Shaping an antibody against an HPr domain-containing protein

The target is an HPr domain-containing protein from Bacillaceae, possibly a single domain of it: MEKMVVFQIPSVGLSLQRIIEFVQLNTLFQSEIYLIKNKQRFNAKSITSIVSVVFTSKKEEEFIISVKGQNAEKDINKIIDFFGNNKLRIQ

The starting binder is an antibody Fv: VH: EVKLVESGGGLVQPGGSLRLSCATSGFTFELYSMAWVRQPPGKALEWLAFIRNEYQGETTDYSASVKGRFTISRDNSQSILYLQMNTLRAEDSATYYCARSYYYDPLFGYWGQGTLVTVSA VL: QVLMTQTPLSLPVSLGDQASISCRSSQSVVSDDGYNYLEWYLQKPGQSPKLLIYKASNRYSGVPDRFSGSGSGTDFTLKISRVEAEDLGVYYCFQTLHNPRTFGGGTKLEIK

This is the structural model for those sequences.
Amino acid sequence: MEKMVVFQIPSVGLSLQRIIEFVQLNTLFQSEIYLIKNKQRFNAKSITSIVSVVFTSKKEEEFIISVKGQNAEKDINKIIDFFGNNKLRIQ
Amino acid sequence: EVKLVESGGGLVQPGGSLRLSCATSGFTFELYSMAWVRQPPGKALEWLAFIRNEYQGETTDYSASVKGRFTISRDNSQSILYLQMNTLRAEDSATYYCARSYYYDPLFGYWGQGTLVTVSA
Amino acid sequence: QVLMTQTPLSLPVSLGDQASISCRSSQSVVSDDGYNYLEWYLQKPGQSPKLLIYKASNRYSGVPDRFSGSGSGTDFTLKISRVEAEDLGVYYCFQTLHNPRTFGGGTKLEIK
Repeated sequence: MEKMVVFQIPSVGLSLQRIIEFVQLNTLFQSEIYLIKNKQRFNAKSITSIVSVVFTSKKEEEFIISVKGQNAEKDINKIIDFFGNNKLRIQ
Repeated sequence: EVKLVESGGGLVQPGGSLRLSCATSGFTFELYSMAWVRQPPGKALEWLAFIRNEYQGETTDYSASVKGRFTISRDNSQSILYLQMNTLRAEDSATYYCARSYYYDPLFGYWGQGTLVTVSA
Repeated sequence: QVLMTQTPLSLPVSLGDQASISCRSSQSVVSDDGYNYLEWYLQKPGQSPKLLIYKASNRYSGVPDRFSGSGSGTDFTLKISRVEAEDLGVYYCFQTLHNPRTFGGGTKLEIK
């Protein structure tokens, strides 16, 4: 089972600490978690991969977060909760 | 700014065909799932059809009322959503809205202004 | 097909009143993940619908906190703590768990 959500980089940007927290959250899941940019999948359990993608991307750029696994529906809802509008932070 | 603009509505006879378009801008269209919803004059909203994003294979779902007669499709290069309506009936008379899904299930945060379809003999 | 029944069909209020709108589904809209796949929309006169509440109780971005959703399973409620003129229109519940996805019949919030 694969579930997807669109993520938009905030207009104020996304801090390194916030990226680390996102990756750490993802490592708690059995599901495979990917960030998709330009049809390329980046392992969202890898800090190096996600930092590289986010910091070479423009503010307000949109990506897919893909969650693949037996618990994909539950895990993607936790990711959506993590990025709730009041949790996006200035870098 | 996110914009959805429907067009292609009009007057058509029963048994006829019509193609609706939803021109979109202000977002990366191929990443989003899209839907058509209709509303007969003075009546409730009715969900009709859904098409998933490019990465989910653009798979589709239909309501029973339109399955086999209507076809939802998308052109990701032009950022346009379509609804091909065949074998139209009087009960298909409605305002037709396109809507953008926020995430994997219908969560229609953005809607067009609608286009009116009237099926009348 | 899941039938969504809204009550009342029409709800006359004075500005500043509390309003309560009910939605009942013919089948449970709770998935195995524990979430209620129930949304609320407002359609103001002459306008397109607007999303208010998703997953039964979460306010969509920009929705005032005077709107609250509650309920589980088959019984859901939308409450407006102090009705303002901009809140007038027709409210729809919408279930997204079962195919075909189905709207309720609507509740018209109008001035007494």

The site has two parts. The heavy chain covers target strands carrying Met4, Val6 and Glu62 through Ile64, and reaches Lys39 in a loop. The light chain, joined by heavy-chain CDR-H3, meets a target helix bearing Glu73 and Asn77. Numbering runs sequentially along each chain. All structures and binding outcomes here are computed predictions, not assay results. Each variant is compared with the parent, the best design so far.

Heavy-chain p.Leu31Phe, in CDR-H1, is predicted to be neutral, so the parent stays. Leucine rests against target Glu62, Phe63 and Ile64, and phenylalanine also reaches Val6. This largely hydrophobic patch seems to accept a ring without rewarding it.

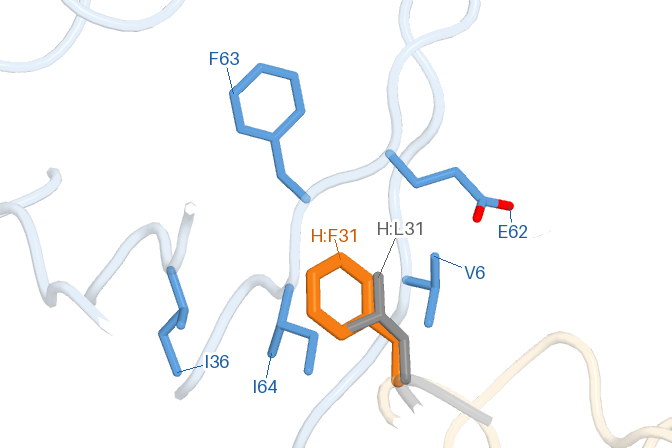
Heavy-chain p.Leu31Phe, with the old side chain gray, the new one orange, and target Val6, Ile36, Glu62, Phe63 and Ile64 blue. These views use one predicted model apiece and draw its polar contacts as dashes; the text goes by what most predictions agree on, which may be fewer bonds.

In CDR-H3, heavy-chain p.Tyr102Phe is predicted to be harmless but is not kept. Tyrosine only brushes target Val5 and Val6, and phenylalanine brushes Val6, so the hydroxyl probably contributes little.

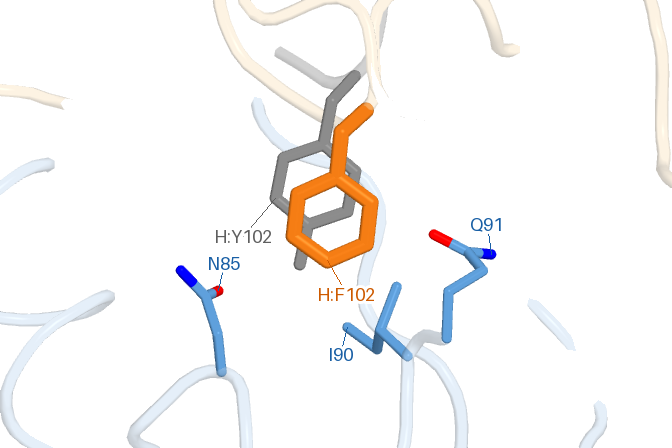
Heavy-chain p.Tyr102Phe with target Asn85, Ile90 and Gln91.

With heavy-chain p.Tyr32Phe, in CDR-H1, computed binding goes down sharply. Tyrosine lies against target Val6 and Glu62 and hydrogen-bonds to the latter. The variant cannot be placed reliably, but since only the hydroxyl is removed, that bond is the likely loss.

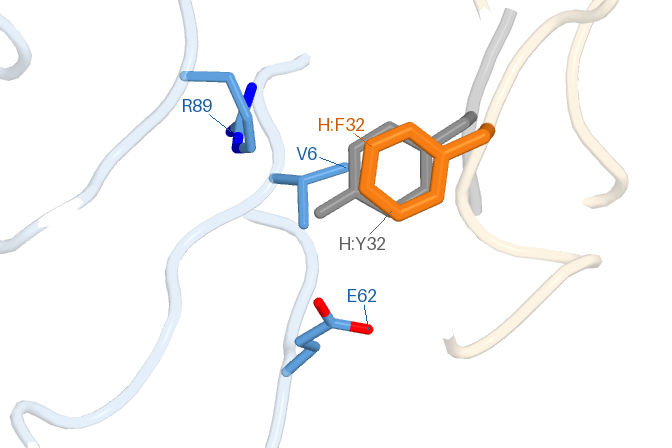
Heavy-chain p.Tyr32Phe with target Val6, Glu62 and Arg89.

Heavy-chain p.Leu31Ala is predicted to diminish binding. No dependable structure emerges, though a lone methyl group is presumably too short to cover target Glu62, Phe63 and Ile64 as leucine does.

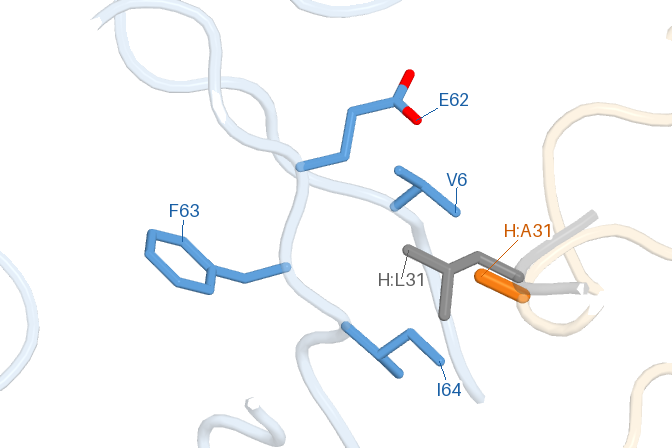
Heavy-chain p.Leu31Ala with target Val6, Glu62, Phe63 and Ile64.

The CDR-H2 swap heavy-chain p.Asn53Leu is predicted to be very harmful. Asparagine merely grazes target Met4 and Ile64, and the variant's placement is uncertain, so contacts do not explain the drop. The polar side chain may help shape its own loop.

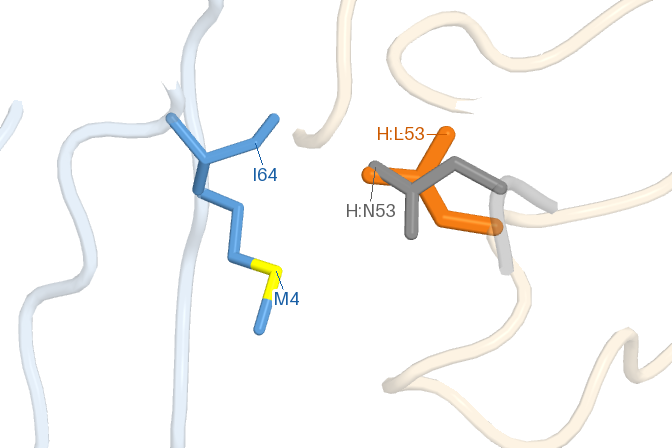
Heavy-chain p.Asn53Leu laid onto the parent's pose, with target Met4 and Ile64.

The variant with light-chain p.Tyr37Trp, in CDR-L1, is expected to be a weaker binder. Tyrosine hydrogen-bonds to target Glu73. Where tryptophan would sit is unclear, but its larger ring and differently placed donor may be unable to reproduce that bond.

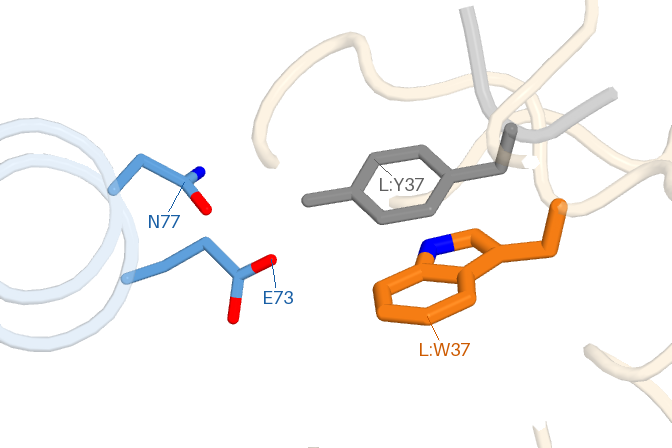
Light-chain p.Tyr37Trp with target Glu73 and Asn77.

Heavy-chain p.Thr28His, in CDR-H1, is predicted to be strongly deleterious. Threonine engages target Glu62 through backbone and side-chain hydrogen bonding. The variant has no trustworthy bound arrangement, perhaps because an imidazole cannot match the geometry of a small hydroxyl.

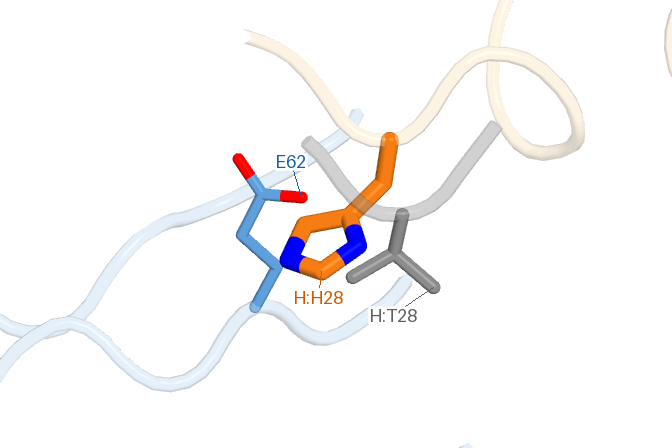
Heavy-chain p.Thr28His with target Glu62.

Computed binding goes down with light-chain p.Ser31Asp, in CDR-L1. Serine sits just within reach of target Glu73, so aspartate would bring another negative charge toward that carboxylate. Repulsion is plausible, although the modelled complex is too uncertain to show it.

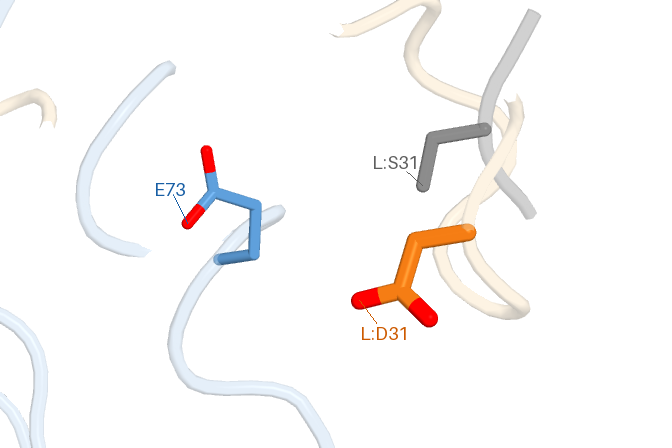
Light-chain p.Ser31Asp with target Glu73.

Heavy-chain p.Leu31Ile is expected to give a much weaker binder. Leucine's fit against target Glu62, Phe63 and Ile64 gives way to an unresolved arrangement. The two residues are alike in size and hydrophobicity, which points to shape: isoleucine branches closer to the backbone.

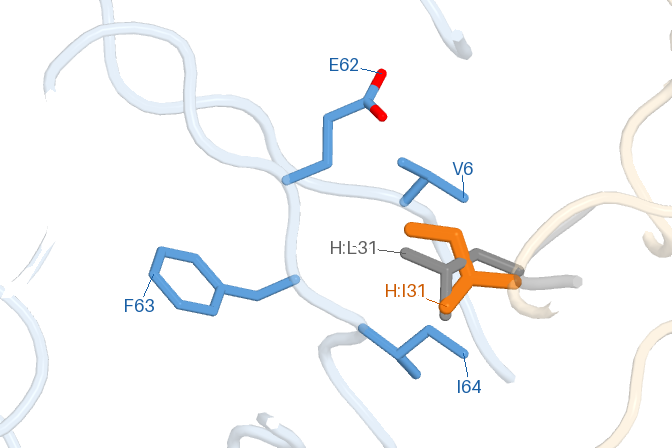
Heavy-chain p.Leu31Ile with target Val6, Glu62, Phe63 and Ile64.

Light-chain p.Asp33Glu, in CDR-L1, is predicted to boost binding, and this variant becomes the parent. Aspartate hydrogen-bonds to target Asn77 but lies against Glu73 with their negative charges close. Glutamate gives up the bond and still touches Glu73, without that close approach of charges. Its extra methylene may let the carboxylates separate. Light-chain Tyr35 and Tyr37 also settle against target Glu73, and heavy-chain Thr28 against target Glu62.

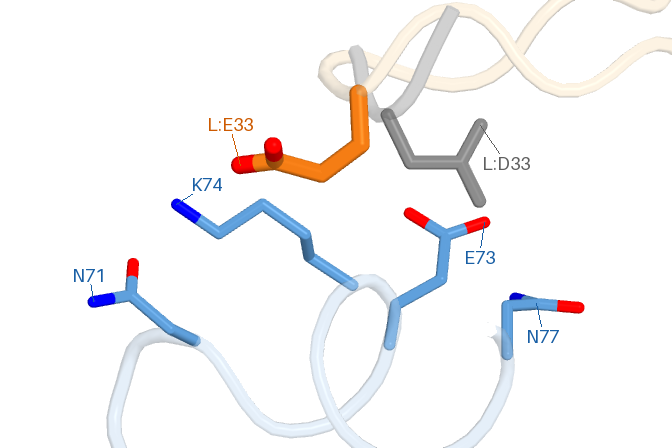
Light-chain p.Asp33Glu with target Asn71, Glu73, Lys74 and Asn77.

On this new parent, heavy-chain p.Leu31Ile is predicted to be harmful. Both side chains now contact target Val6, Glu62, Phe63 and Ile64, so no missing partner explains the result. Branching near the backbone remains a plausible cause.

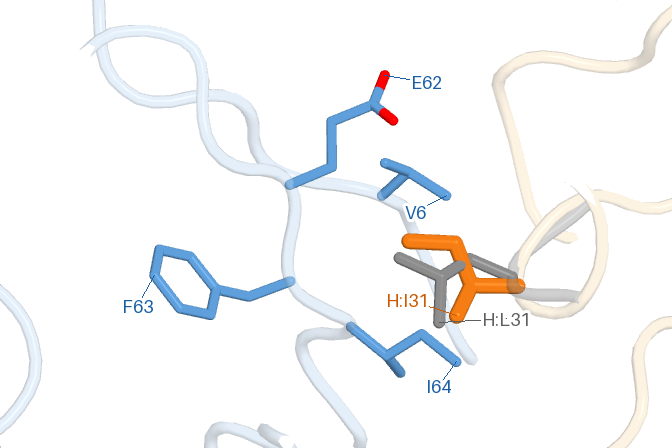
Heavy-chain p.Leu31Ile alongside target Val6, Glu62, Phe63 and Ile64.

Repeated on the same parent, heavy-chain p.Tyr32Phe is predicted to diminish binding. The ring stays against target Val6 and Glu62, but the hydrogen bond to Glu62 disappears. That strengthens the inference that the hydroxyl matters.

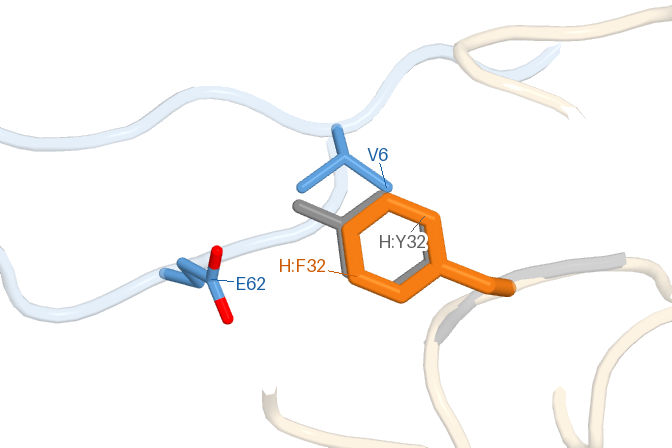
Heavy-chain p.Tyr32Phe with target Val6 and Glu62.

Heavy-chain p.Tyr103Ser, in CDR-H3, is predicted to be beneficial and joins light-chain p.Asp33Glu in the parent. Tyrosine leans on target Val5 and Ile80, whereas serine only skims these and Met4. Next door, however, heavy-chain Tyr102 gains a backbone-to-backbone hydrogen bond with target Val6. Removing the ring may let the loop pair with the target strand, apparently a better trade than keeping the packing.

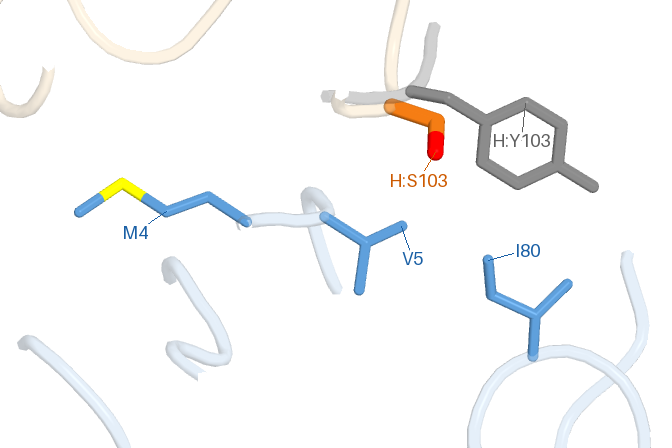
Heavy-chain p.Tyr103Ser with target Met4, Val5 and Ile80.

Beside that serine, heavy-chain p.Tyr102Phe is predicted to be neutral and is not adopted. Packing against target Val6 is lost, while the Val5 contact and the backbone bond to Val6 persist. That bond needs no hydroxyl, which may explain the tolerance.

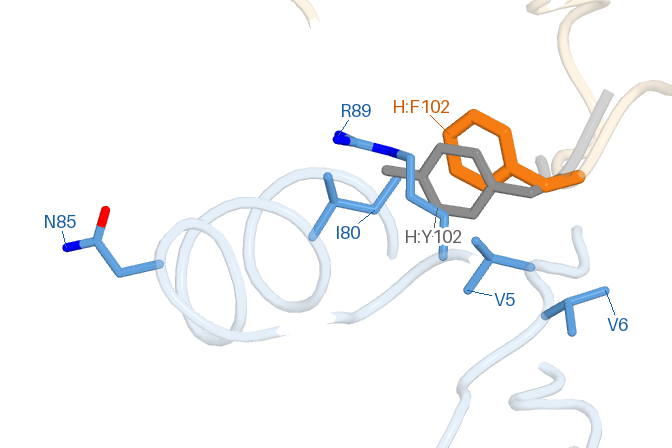
Heavy-chain p.Tyr102Phe with target Val5, Val6, Ile80, Asn85 and Arg89.

Light-chain p.Val30Glu, in CDR-L1, leaves computed binding about level, and the parent stands. Neither residue makes a lasting contact with the target, so the added charge is probably too distant to matter.

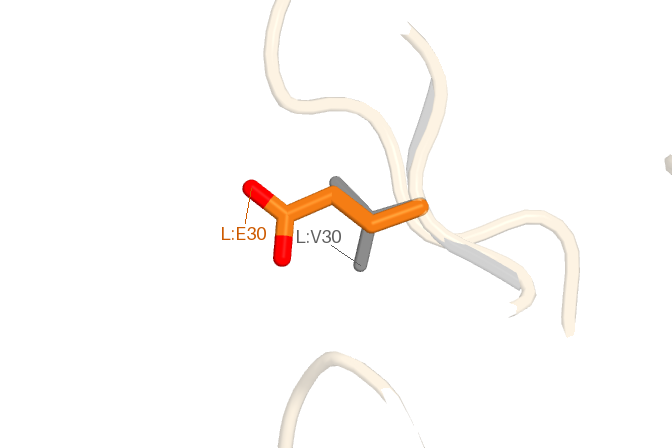
Light-chain p.Val30Glu, with no target residue near enough to draw.

In CDR-H2, heavy-chain p.Gln56Leu is predicted to be deleterious. Both residues rest on target Met4, and light-chain Tyr54 even gains a contact with target Asn85. The contacts leave the decline unexplained, though the position may prefer a polar side chain.

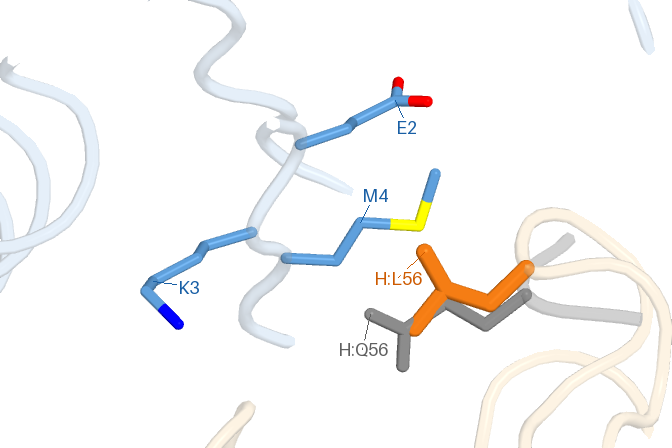
Heavy-chain p.Gln56Leu with target Glu2, Lys3 and Met4.

With light-chain p.Thr96Ser, in CDR-L3, computed binding goes down. Neither residue consistently touches the target, yet heavy-chain Tyr104 loses its hydrogen bond to target Asn77, and light-chain Tyr35 its packing against target Glu73. Threonine's methyl group may help brace the loops facing the helix.

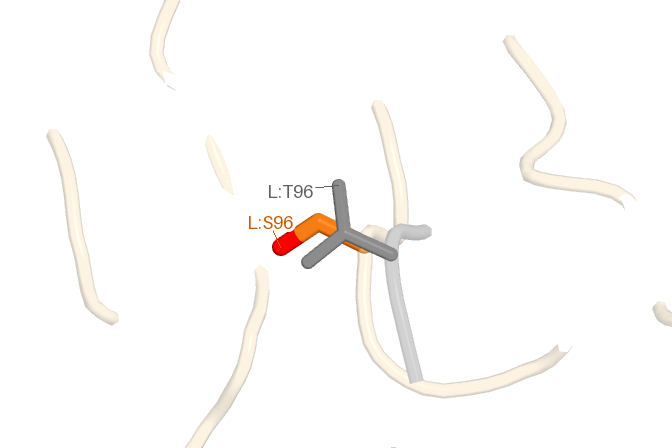
Light-chain p.Thr96Ser, with no target residue close enough to show.

Light-chain p.Tyr37Ile is expected to yield a weaker binder. Tyrosine both packs against and hydrogen-bonds to target Glu73, which isoleucine scarcely reaches. Light-chain Glu33 gains a contact with target Asn71 and a bond to the Glu73 backbone, but also comes close to Glu73's charge. As with tryptophan, losing a well-placed hydroxyl is a likely cost.

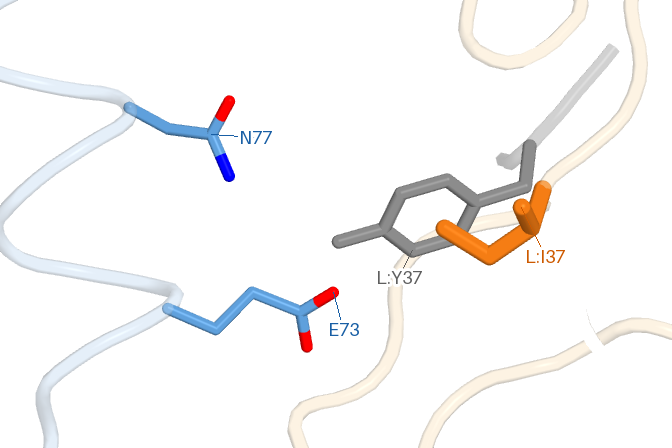
Light-chain p.Tyr37Ile with target Glu73 and Asn77.

The best design overall carries light-chain p.Asp33Glu and heavy-chain p.Tyr103Ser. It is expected to be a much stronger binder than the starting antibody, with moderate confidence in its modelled interface.

Its sequence is: VH: EVKLVESGGGLVQPGGSLRLSCATSGFTFELYSMAWVRQPPGKALEWLAFIRNEYQGETTDYSASVKGRFTISRDNSQSILYLQMNTLRAEDSATYYCARSYSYDPLFGYWGQGTLVTVSA VL: QVLMTQTPLSLPVSLGDQASISCRSSQSVVSDEGYNYLEWYLQKPGQSPKLLIYKASNRYSGVPDRFSGSGSGTDFTLKISRVEAEDLGVYYCFQTLHNPRTFGGGTKLEIK

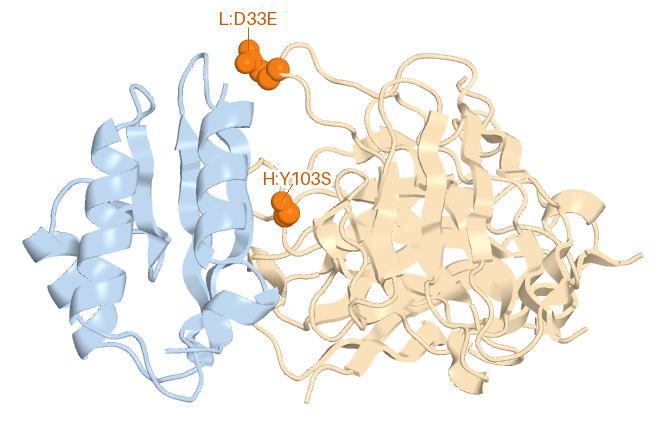
The whole final complex, with the target pale blue, the binder pale orange, and light-chain Glu33 and heavy-chain Ser103 as orange spheres.

Along the target's strands, the predictions favor hydroxyls at heavy-chain Thr28 and Tyr32 to bond with target Glu62, and leucine or phenylalanine at heavy-chain position 31. They favor a small serine at heavy-chain 103, between aromatic residues whose backbones pair with target Val6 and Met4. Heavy-chain Tyr55 covers target Met4, Ile36 and Ile64, and heavy-chain Glu54 forms a salt bridge with target Lys39, though no swap tests either.

At the helix, they favor tyrosine at light-chain 37 and serine at light-chain 31 as hydrogen-bond donors to target Glu73, with glutamate over aspartate at light-chain 33. Light-chain Tyr35 lies along this helix, while light-chain Lys55 and heavy-chain Tyr104 bond to target Asn77.

The predictions argue against crowding target Glu73 with negative charge, removing the hydroxyls that meet either target glutamate, or putting alanine or isoleucine at heavy-chain 31. They also disfavor leucine in place of polar heavy-chain Asn53 or Gln56, and trimming light-chain Thr96, which appears to support the interface from behind.